Reading a minibinder's interface with ATP phosphoribosyltransferase

The target is ATP phosphoribosyltransferase from Methanomicrobiales, or possibly one domain of it. Its binding site is a stretch of beta sheet and the surrounding loops, with hydrophobic side chains lying beside polar and charged ones.

Target sequence: MLSRTDRSKTIDLNHRNRHSYVPIILSSGTILGGVLKVRDLVTMMPLQLTIRRAQPADIPQIVAIERIAFIDPWDERTLRESLALYPDTFFVAQSNGDLAGFVAAGLEDTGDELYGHIMNIAVAPEYRRRGIGKRLIRRLEKEFMLAGASGVQLEVRITNTGAQEFYRRLGYREVFQIACYYANEEDALVMMKWFRF

Starting minibinder, 91 residues: GRAVSFVRDPDARGDQAPAFLLFARRMHRQAGDPEIARLLRELIPLFAELERLEEAGDEEGFSEIYERVEDMAEQIIRAVHRARKRLARAQ

Backbone model:
Amino acid sequence: MLSRTDRSKTIDLNHRNRHSYVPIILSSGTILGGVLKVRDLVTMMPLQLTIRRAQPADIPQIVAIERIAFIDPWDERTLRESLALYPDTFFVAQSNGDLAGFVAAGLEDTGDELYGHIMNIAVAPEYRRRGIGKRLIRRLEKEFMLAGASGVQLEVRITNTGAQEFYRRLGYREVFQIACYYANEEDALVMMKWFRF
Amino acid sequence: GRAVSFVRDPDARGDQAPAFLLFARRMHRQAGDPEIARLLRELIPLFAELERLEEAGDEEGFSEIYERVEDMAEQIIRAVHRARKRLARAQ
Repeated sequence: MLSRTDRSKTIDLNHRNRHSYVPIILSSGTILGGVLKVRDLVTMMPLQLTIRRAQPADIPQIVAIERIAFIDPWDERTLRESLALYPDTFFVAQSNGDLAGFVAAGLEDTGDELYGHIMNIAVAPEYRRRGIGKRLIRRLEKEFMLAGASGVQLEVRITNTGAQEFYRRLGYREVFQIACYYANEEDALVMMKWFRF
Repeated sequence: GRAVSFVRDPDARGDQAPAFLLFARRMHRQAGDPEIARLLRELIPLFAELERLEEAGDEEGFSEIYERVEDMAEQIIRAVHRARKRLARAQ
């Protein structure tokens, strides 16, 4: 099996309150006044969001999100292999036909217990600050618990304090730090959440 | 410098051993490196000894074994780094 951990990813989920501008097709079919803010349109129009398992057809949009989110993105082949290997723990967040985000994860059997491993998660910039990352992780955690996993492990860059805080709010705790883990020799913080029953 | 640093949080102490072993096993599975596997087999009983010494209140014994655990964990992470470099060059 090809290694999934030799591709280090940093997930920046610490979204400041910033405005985004995106052209939007209104119900009239016209893009009028490209100055409307995405936040304003979302306020007027309910966000229709579905969290579902990813499908191969989603890969082009997942690649697009991945490339925006990371300096060292996974390539298309890696994303397709991850989906093929772990289809039950690869989710997308979909809004009105567009993908807002995704999470790729796996299950690992140690012989004694089963554990989840979060490998990659990203939310498209125009959809940040709406709890989509949390919804993706919660859906994933439900799947891990249904499979009988005892807990979940992940790595984050030591400098990515936003992602660290995001996971802490979801009940993940730092357990150890690995020096020079990422390709640019940045340290990793390993975080863990236990499912206590 | 240290290749690995364990968090000194009393609430996290019981979680560190299984978390590190899980991480190291994952790295071994990816690299197929027999040195990592050997080091893991040696590390597991040291974690069990730490737990026993803590229960017994033997602070001096705990300190000695803890240093060995840190040294062994250091060796494992250095082996992981070597193995990851081999995999990257093979691609």

The binder pairs a short strand with the target's backbone between Val175 and Ala179, lays its first helix across the sheet, and reaches the loop around target Tyr181 with its third helix. All structures and outcomes here come from computation, and none has been measured. Each round makes a mutation in the running best and is compared with it.

Round 1 tries A19N, in the first helix, and scores far below the starting design. Binder Ala19 rests against target Val175 and Met192, and its backbone hydrogen bonds to Gln153. With asparagine, the binder cannot be placed reliably, which suggests that a larger, polar side chain does not fit here.

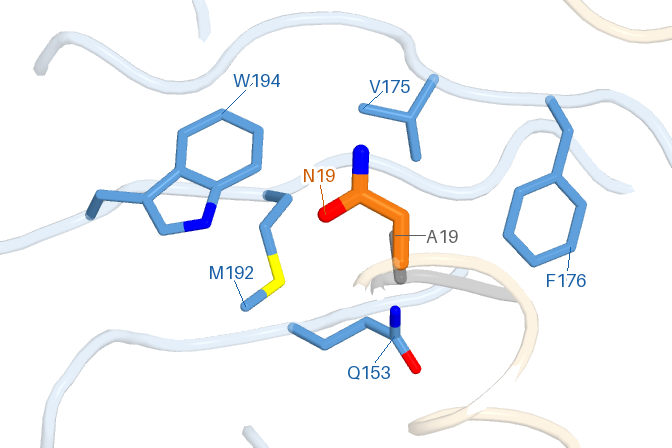
A19N near target Gln153, Val175 and Met192, with the old side chain gray, the new one orange and target residues blue. The close-ups each come from a single predicted structure, whose polar contacts are dashed; some don't hold up in repeat predictions, and the text doesn't count them.

In round 2, F20M comes out behind in the prediction. Both side chains reach from the first helix to target Phe176, but flexible methionine may support that ring less well than another aromatic does. Contacts also disappear elsewhere, including the hydrogen bond from binder His81 to target Ala179.

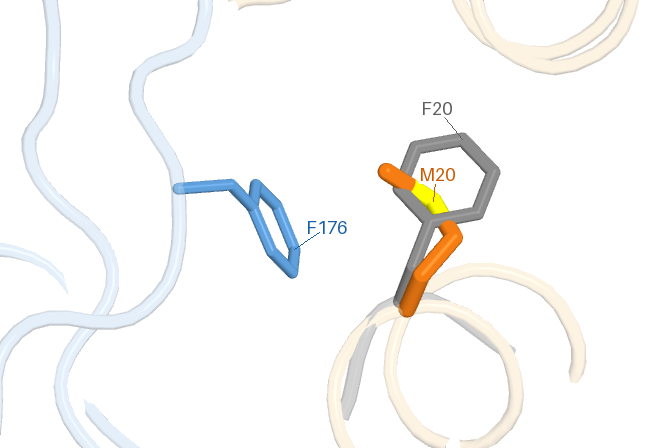
F20M beside target Phe176.

Round 3 tests A19E, which is expected to hurt badly. Alanine's fit against target Val175 and Met192 again gives way to a complex too uncertain to interpret. Glutamate probably crowds this hydrophobic spot, and burying its charge would add a further cost.

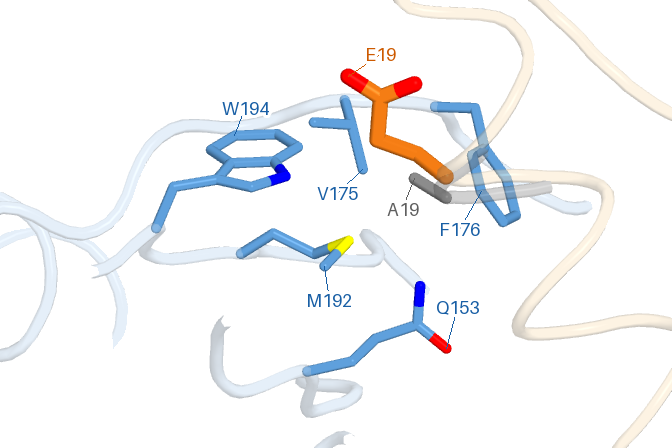
A19E among target Gln153, Val175, Phe176 and Met192.

D15H, in round 4, scores below the starting design. Early in the first helix, binder Asp15 hydrogen bonds to target Trp194 and forms a salt bridge with Arg196. Histidine touches target Trp194 and Phe197 but makes neither polar interaction, so the ring seems a poor trade for a negative charge.

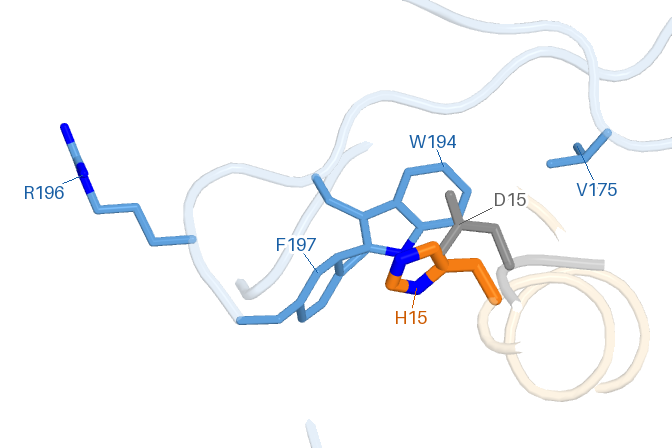
D15H with target Trp194, Arg196 and Phe197.

Round 5 brings R25K, which scores above the starting design and becomes the running best. The arginine, on the first helix, only grazes target Thr110. Lysine settles against it and forms a salt bridge with target Asp112, while binder Leu22 and Arg26 gain hydrogen bonds to target Tyr115. Since the charge is unchanged, lysine's shorter reach may be what suits this loop.

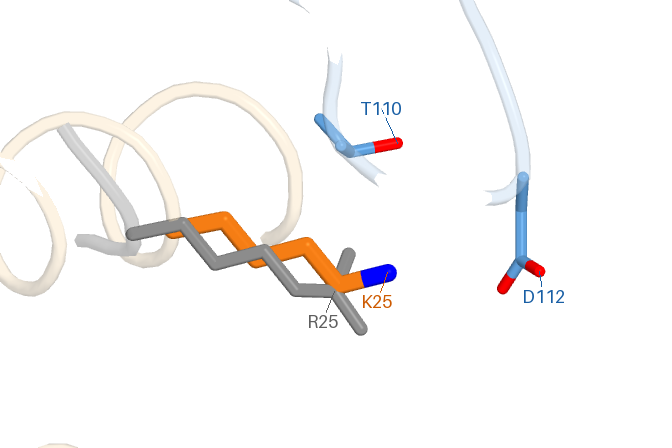
R25K beside target Thr110 and Asp112.

With F23T, round 6 comes out far behind in the prediction. Binder Phe23 extends from the first helix across target Glu155, Phe176, Ile178, Tyr181 and Val190. Threonine keeps only Phe176 from that group. It adds a hydrogen bond to target Gln153, apparently too little to repay the lost packing.

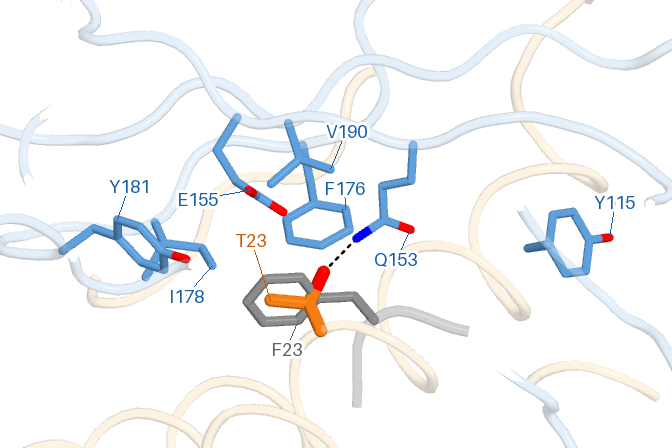
F23T among target Gln153, Glu155, Phe176, Ile178, Tyr181 and Val190.

Round 7, S5N, scores about level with the running best, so serine stays. Either residue in the binder's strand pairs with target Gln177 through a hydrogen bond between backbones, which probably explains why the swap matters so little.

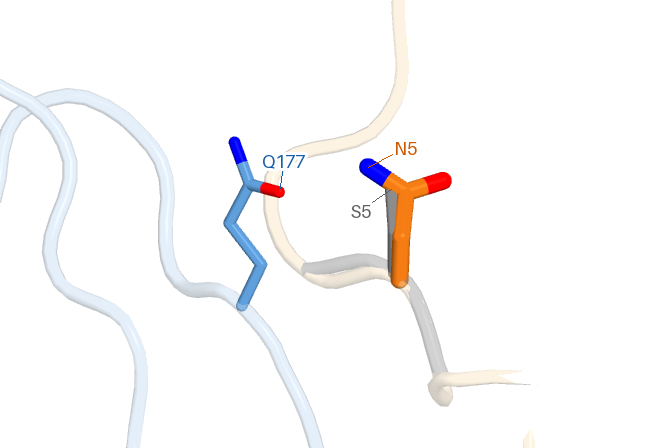
S5N next to target Gln177.

In round 8, Q16I is expected to help, and it is carried forward alongside R25K. In the design it replaces, Gln16 on the binder's first helix hardly reaches target Val175. Isoleucine packs against that valine with no other contacts changing, so the likely benefit is a better match between hydrophobic surfaces.

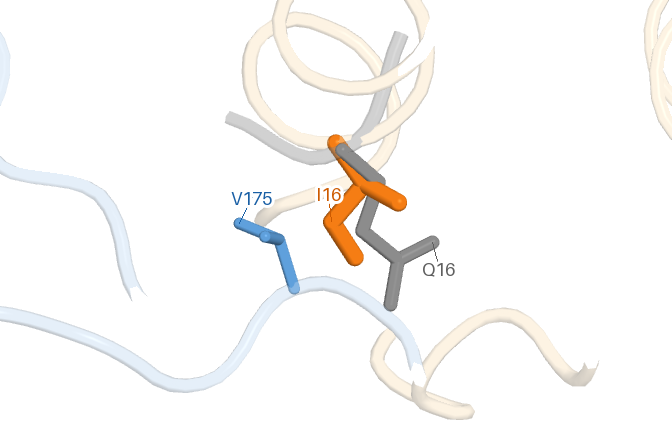
Q16I beside target Val175.

Round 9 tries D15P and scores far below the running best. The salt bridge to target Arg196 and the backbone hydrogen bond to Trp194 vanish. The binder shifts, and its Ile16, Pro18 and Ala19 lose packing contacts. Like histidine, proline removes the negative charge, and its constrained backbone may also disturb the start of the helix.

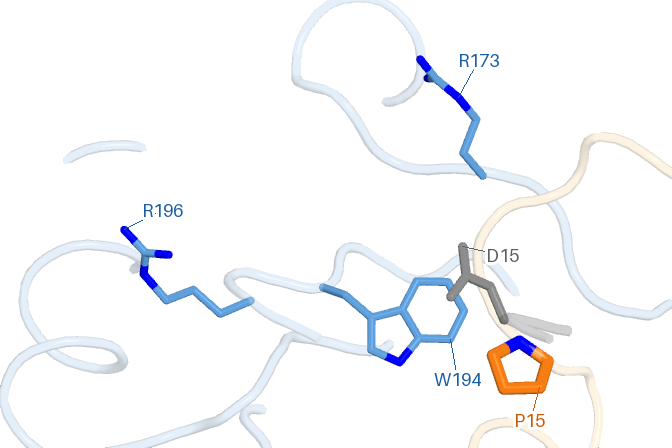
D15P with target Arg173, Trp194 and Arg196.

H81L comes out behind in the prediction for round 10. From the binder's third helix, His81 hydrogen bonds to the backbone of target Ala179. Leucine's side chain cannot make that bond and merely brushes the loop, suggesting that this position needs a polar partner for the target's backbone.

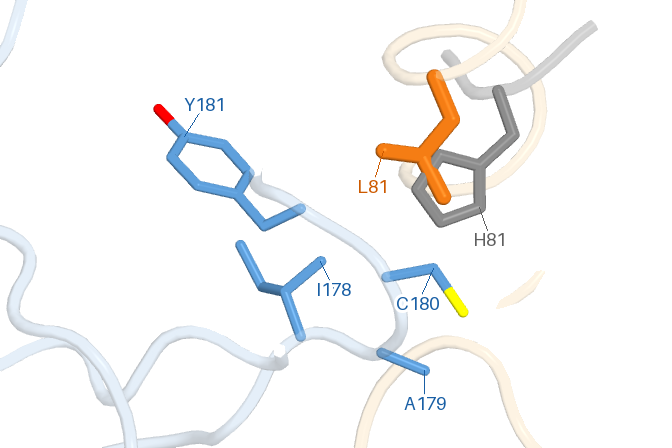
H81L near target Ala179, Cys180 and Tyr181.

Round 11 makes V7I, which is expected to change little and is not kept. Just past the binder's strand, both residues lie against target Glu174 and Val175 and pair with the latter's backbone. The extra carbon seems to be tolerated without finding anything new to touch.

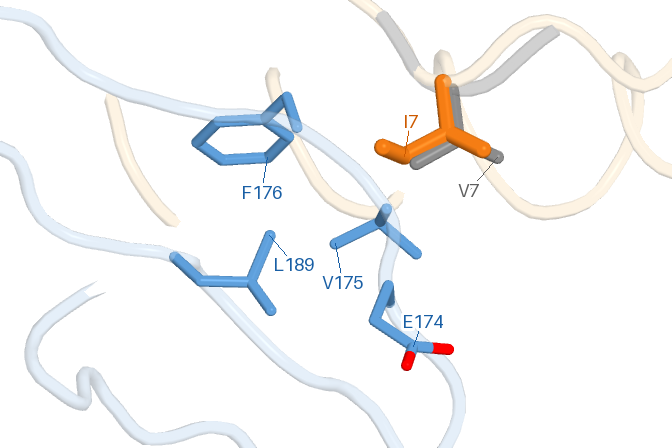
V7I alongside target Glu174, Val175 and Phe176.

In round 12, R26K scores below the running best. Arg26, on the binder's first helix, hydrogen bonds to target Tyr115, His117 and Gln153 and forms a salt bridge with Glu155. Lysine retains the links to His117 and Glu155 but drops the other hydrogen bonds, and the binder moves. Arginine's broad, branched tip appears to matter beyond its charge.

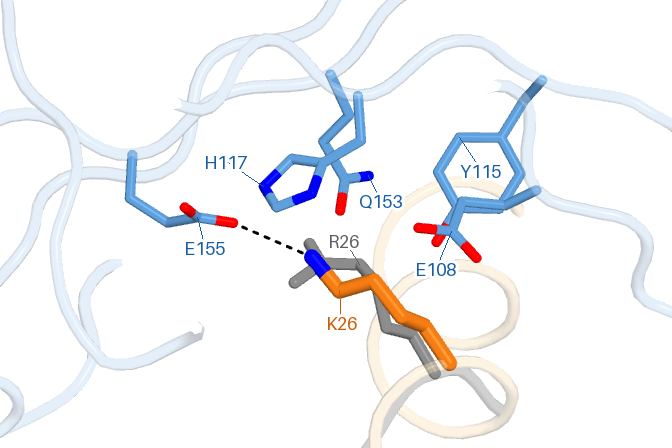
R26K among target Glu108, Tyr115, His117, Gln153 and Glu155.

Round 13 tests F6I, and it is expected to hurt considerably. Phe6, in the binder's strand, leans on target Phe176. Isoleucine loses that contact and only skims target Val175 as the binder changes position. Although isoleucine generally suits strands, it seems to lack the reach and flat face needed here.

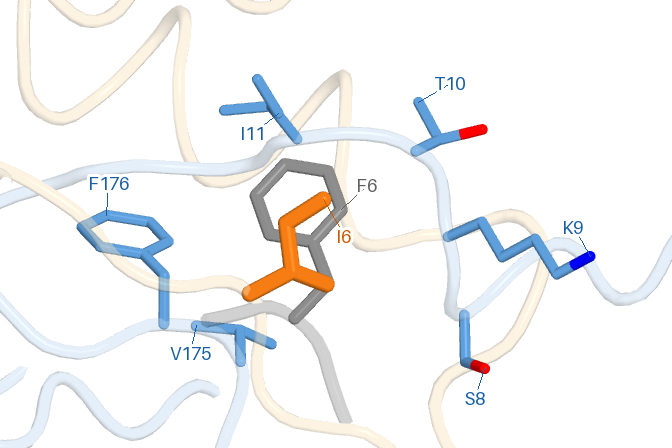
F6I with target Val175, Phe176 and the stretch from Ser8 to Ile11.

R84I, in round 14, comes out behind in the prediction. Arg84 on the binder's third helix lies against target Tyr181 and hydrogen bonds to its backbone. Isoleucine makes no lasting contact with the target, presumably because it is too short and has no polar tip.

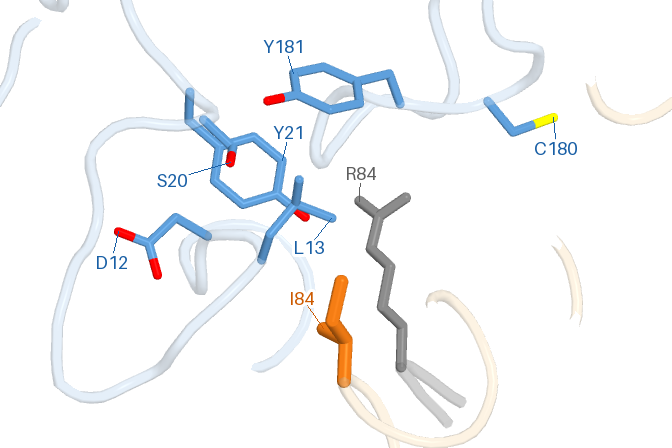
R84I near target Cys180 and Tyr181.

Round 15 tries K25Y and scores below the running best. Tyrosine still touches target Thr110 and adds a hydrogen bond to the backbone of Asp109, but gives up the salt bridge with Asp112. The binder also shifts, drawing its Ile16 away from target Val175. Both the lost charge and the added bulk may contribute.

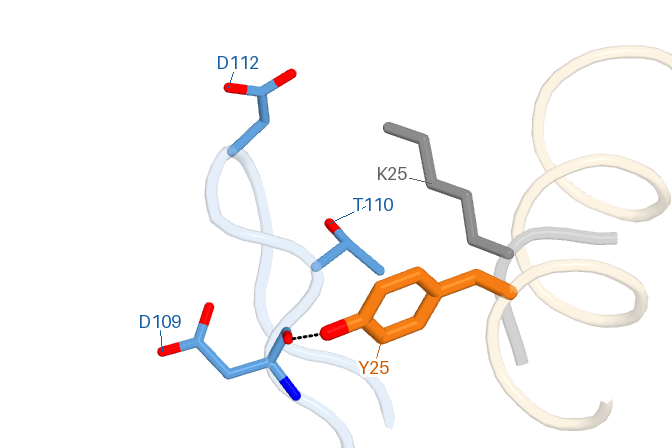
K25Y beside target Asp109, Thr110 and Asp112.

In round 16, F23I comes out far behind in the prediction. Isoleucine keeps most of phenylalanine's partners but misses target Val190, and the binder moves so that its Pro18 and Leu22 leave target Trp194. Taken with the threonine result, this suggests that the ring's size and shape matter, and hydrophobicity alone is not enough.

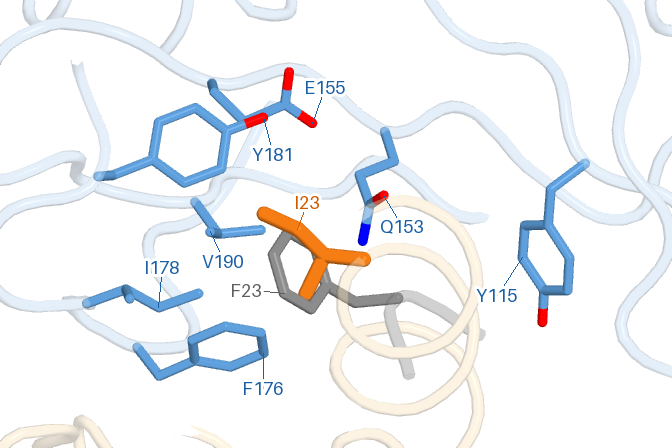
F23I among target Glu155, Phe176, Ile178, Tyr181 and Val190.

Round 17 brings P18R, which scores above the running best and is kept. Pro18, on the binder's first helix, rests against target Trp194. Arginine preserves that contact and adds a salt bridge with target Glu113. The new charge pair is a plausible reason, and removing a proline may also favor the helix.

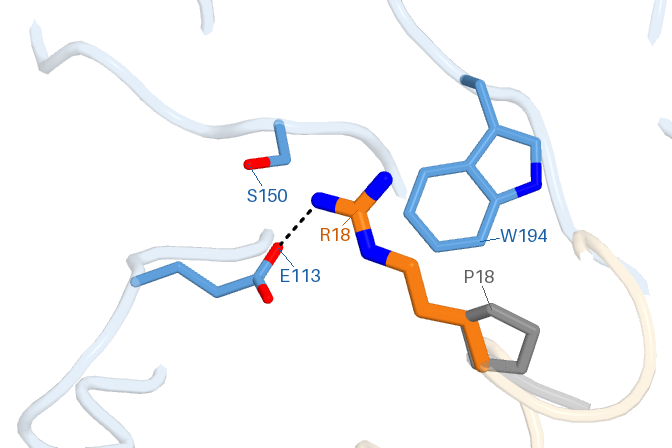
P18R with target Glu113 and Trp194.

The best design overall carries Q16I/P18R/R25K. It scores far above the starting design, and its interface is predicted with confidence.

Final sequence: GRAVSFVRDPDARGDIARAFLLFAKRMHRQAGDPEIARLLRELIPLFAELERLEEAGDEEGFSEIYERVEDMAEQIIRAVHRARKRLARAQ

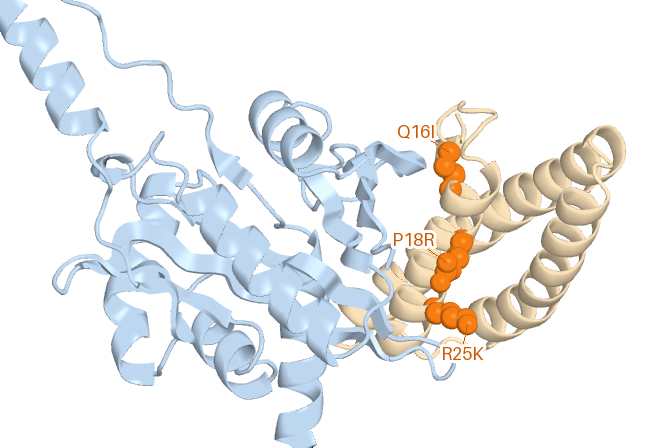
The final complex, with the target pale blue, the binder pale orange and the Q16I/P18R/R25K side chains as orange spheres.

Against this target, the predictions favor a closely fitted hydrophobic center. That means phenylalanine at binder positions 6, 20 and 23 around target Phe176, a small alanine at 19 against target Val175 and Met192, and isoleucine at 16 beside that same valine. Binder positions 5 and 7 pair with the target through their backbones and tolerate the modest swaps tried.

Around that center, the predictions favor polar side chains matched to their partners. Binder Asp15 pairs with target Arg196, binder Arg18 and Lys25 meet target Glu113 and Asp112, and binder Arg26 spans the polar patch around target His117 and Glu155. On the third helix, His81 and Arg84 hydrogen bond to the backbone of the target's loop. The changes to avoid most are larger polar residues at binder position 19, losing the ring at 6 or 23, and proline at 15, followed by swaps that give up the surrounding salt bridges and hydrogen bonds.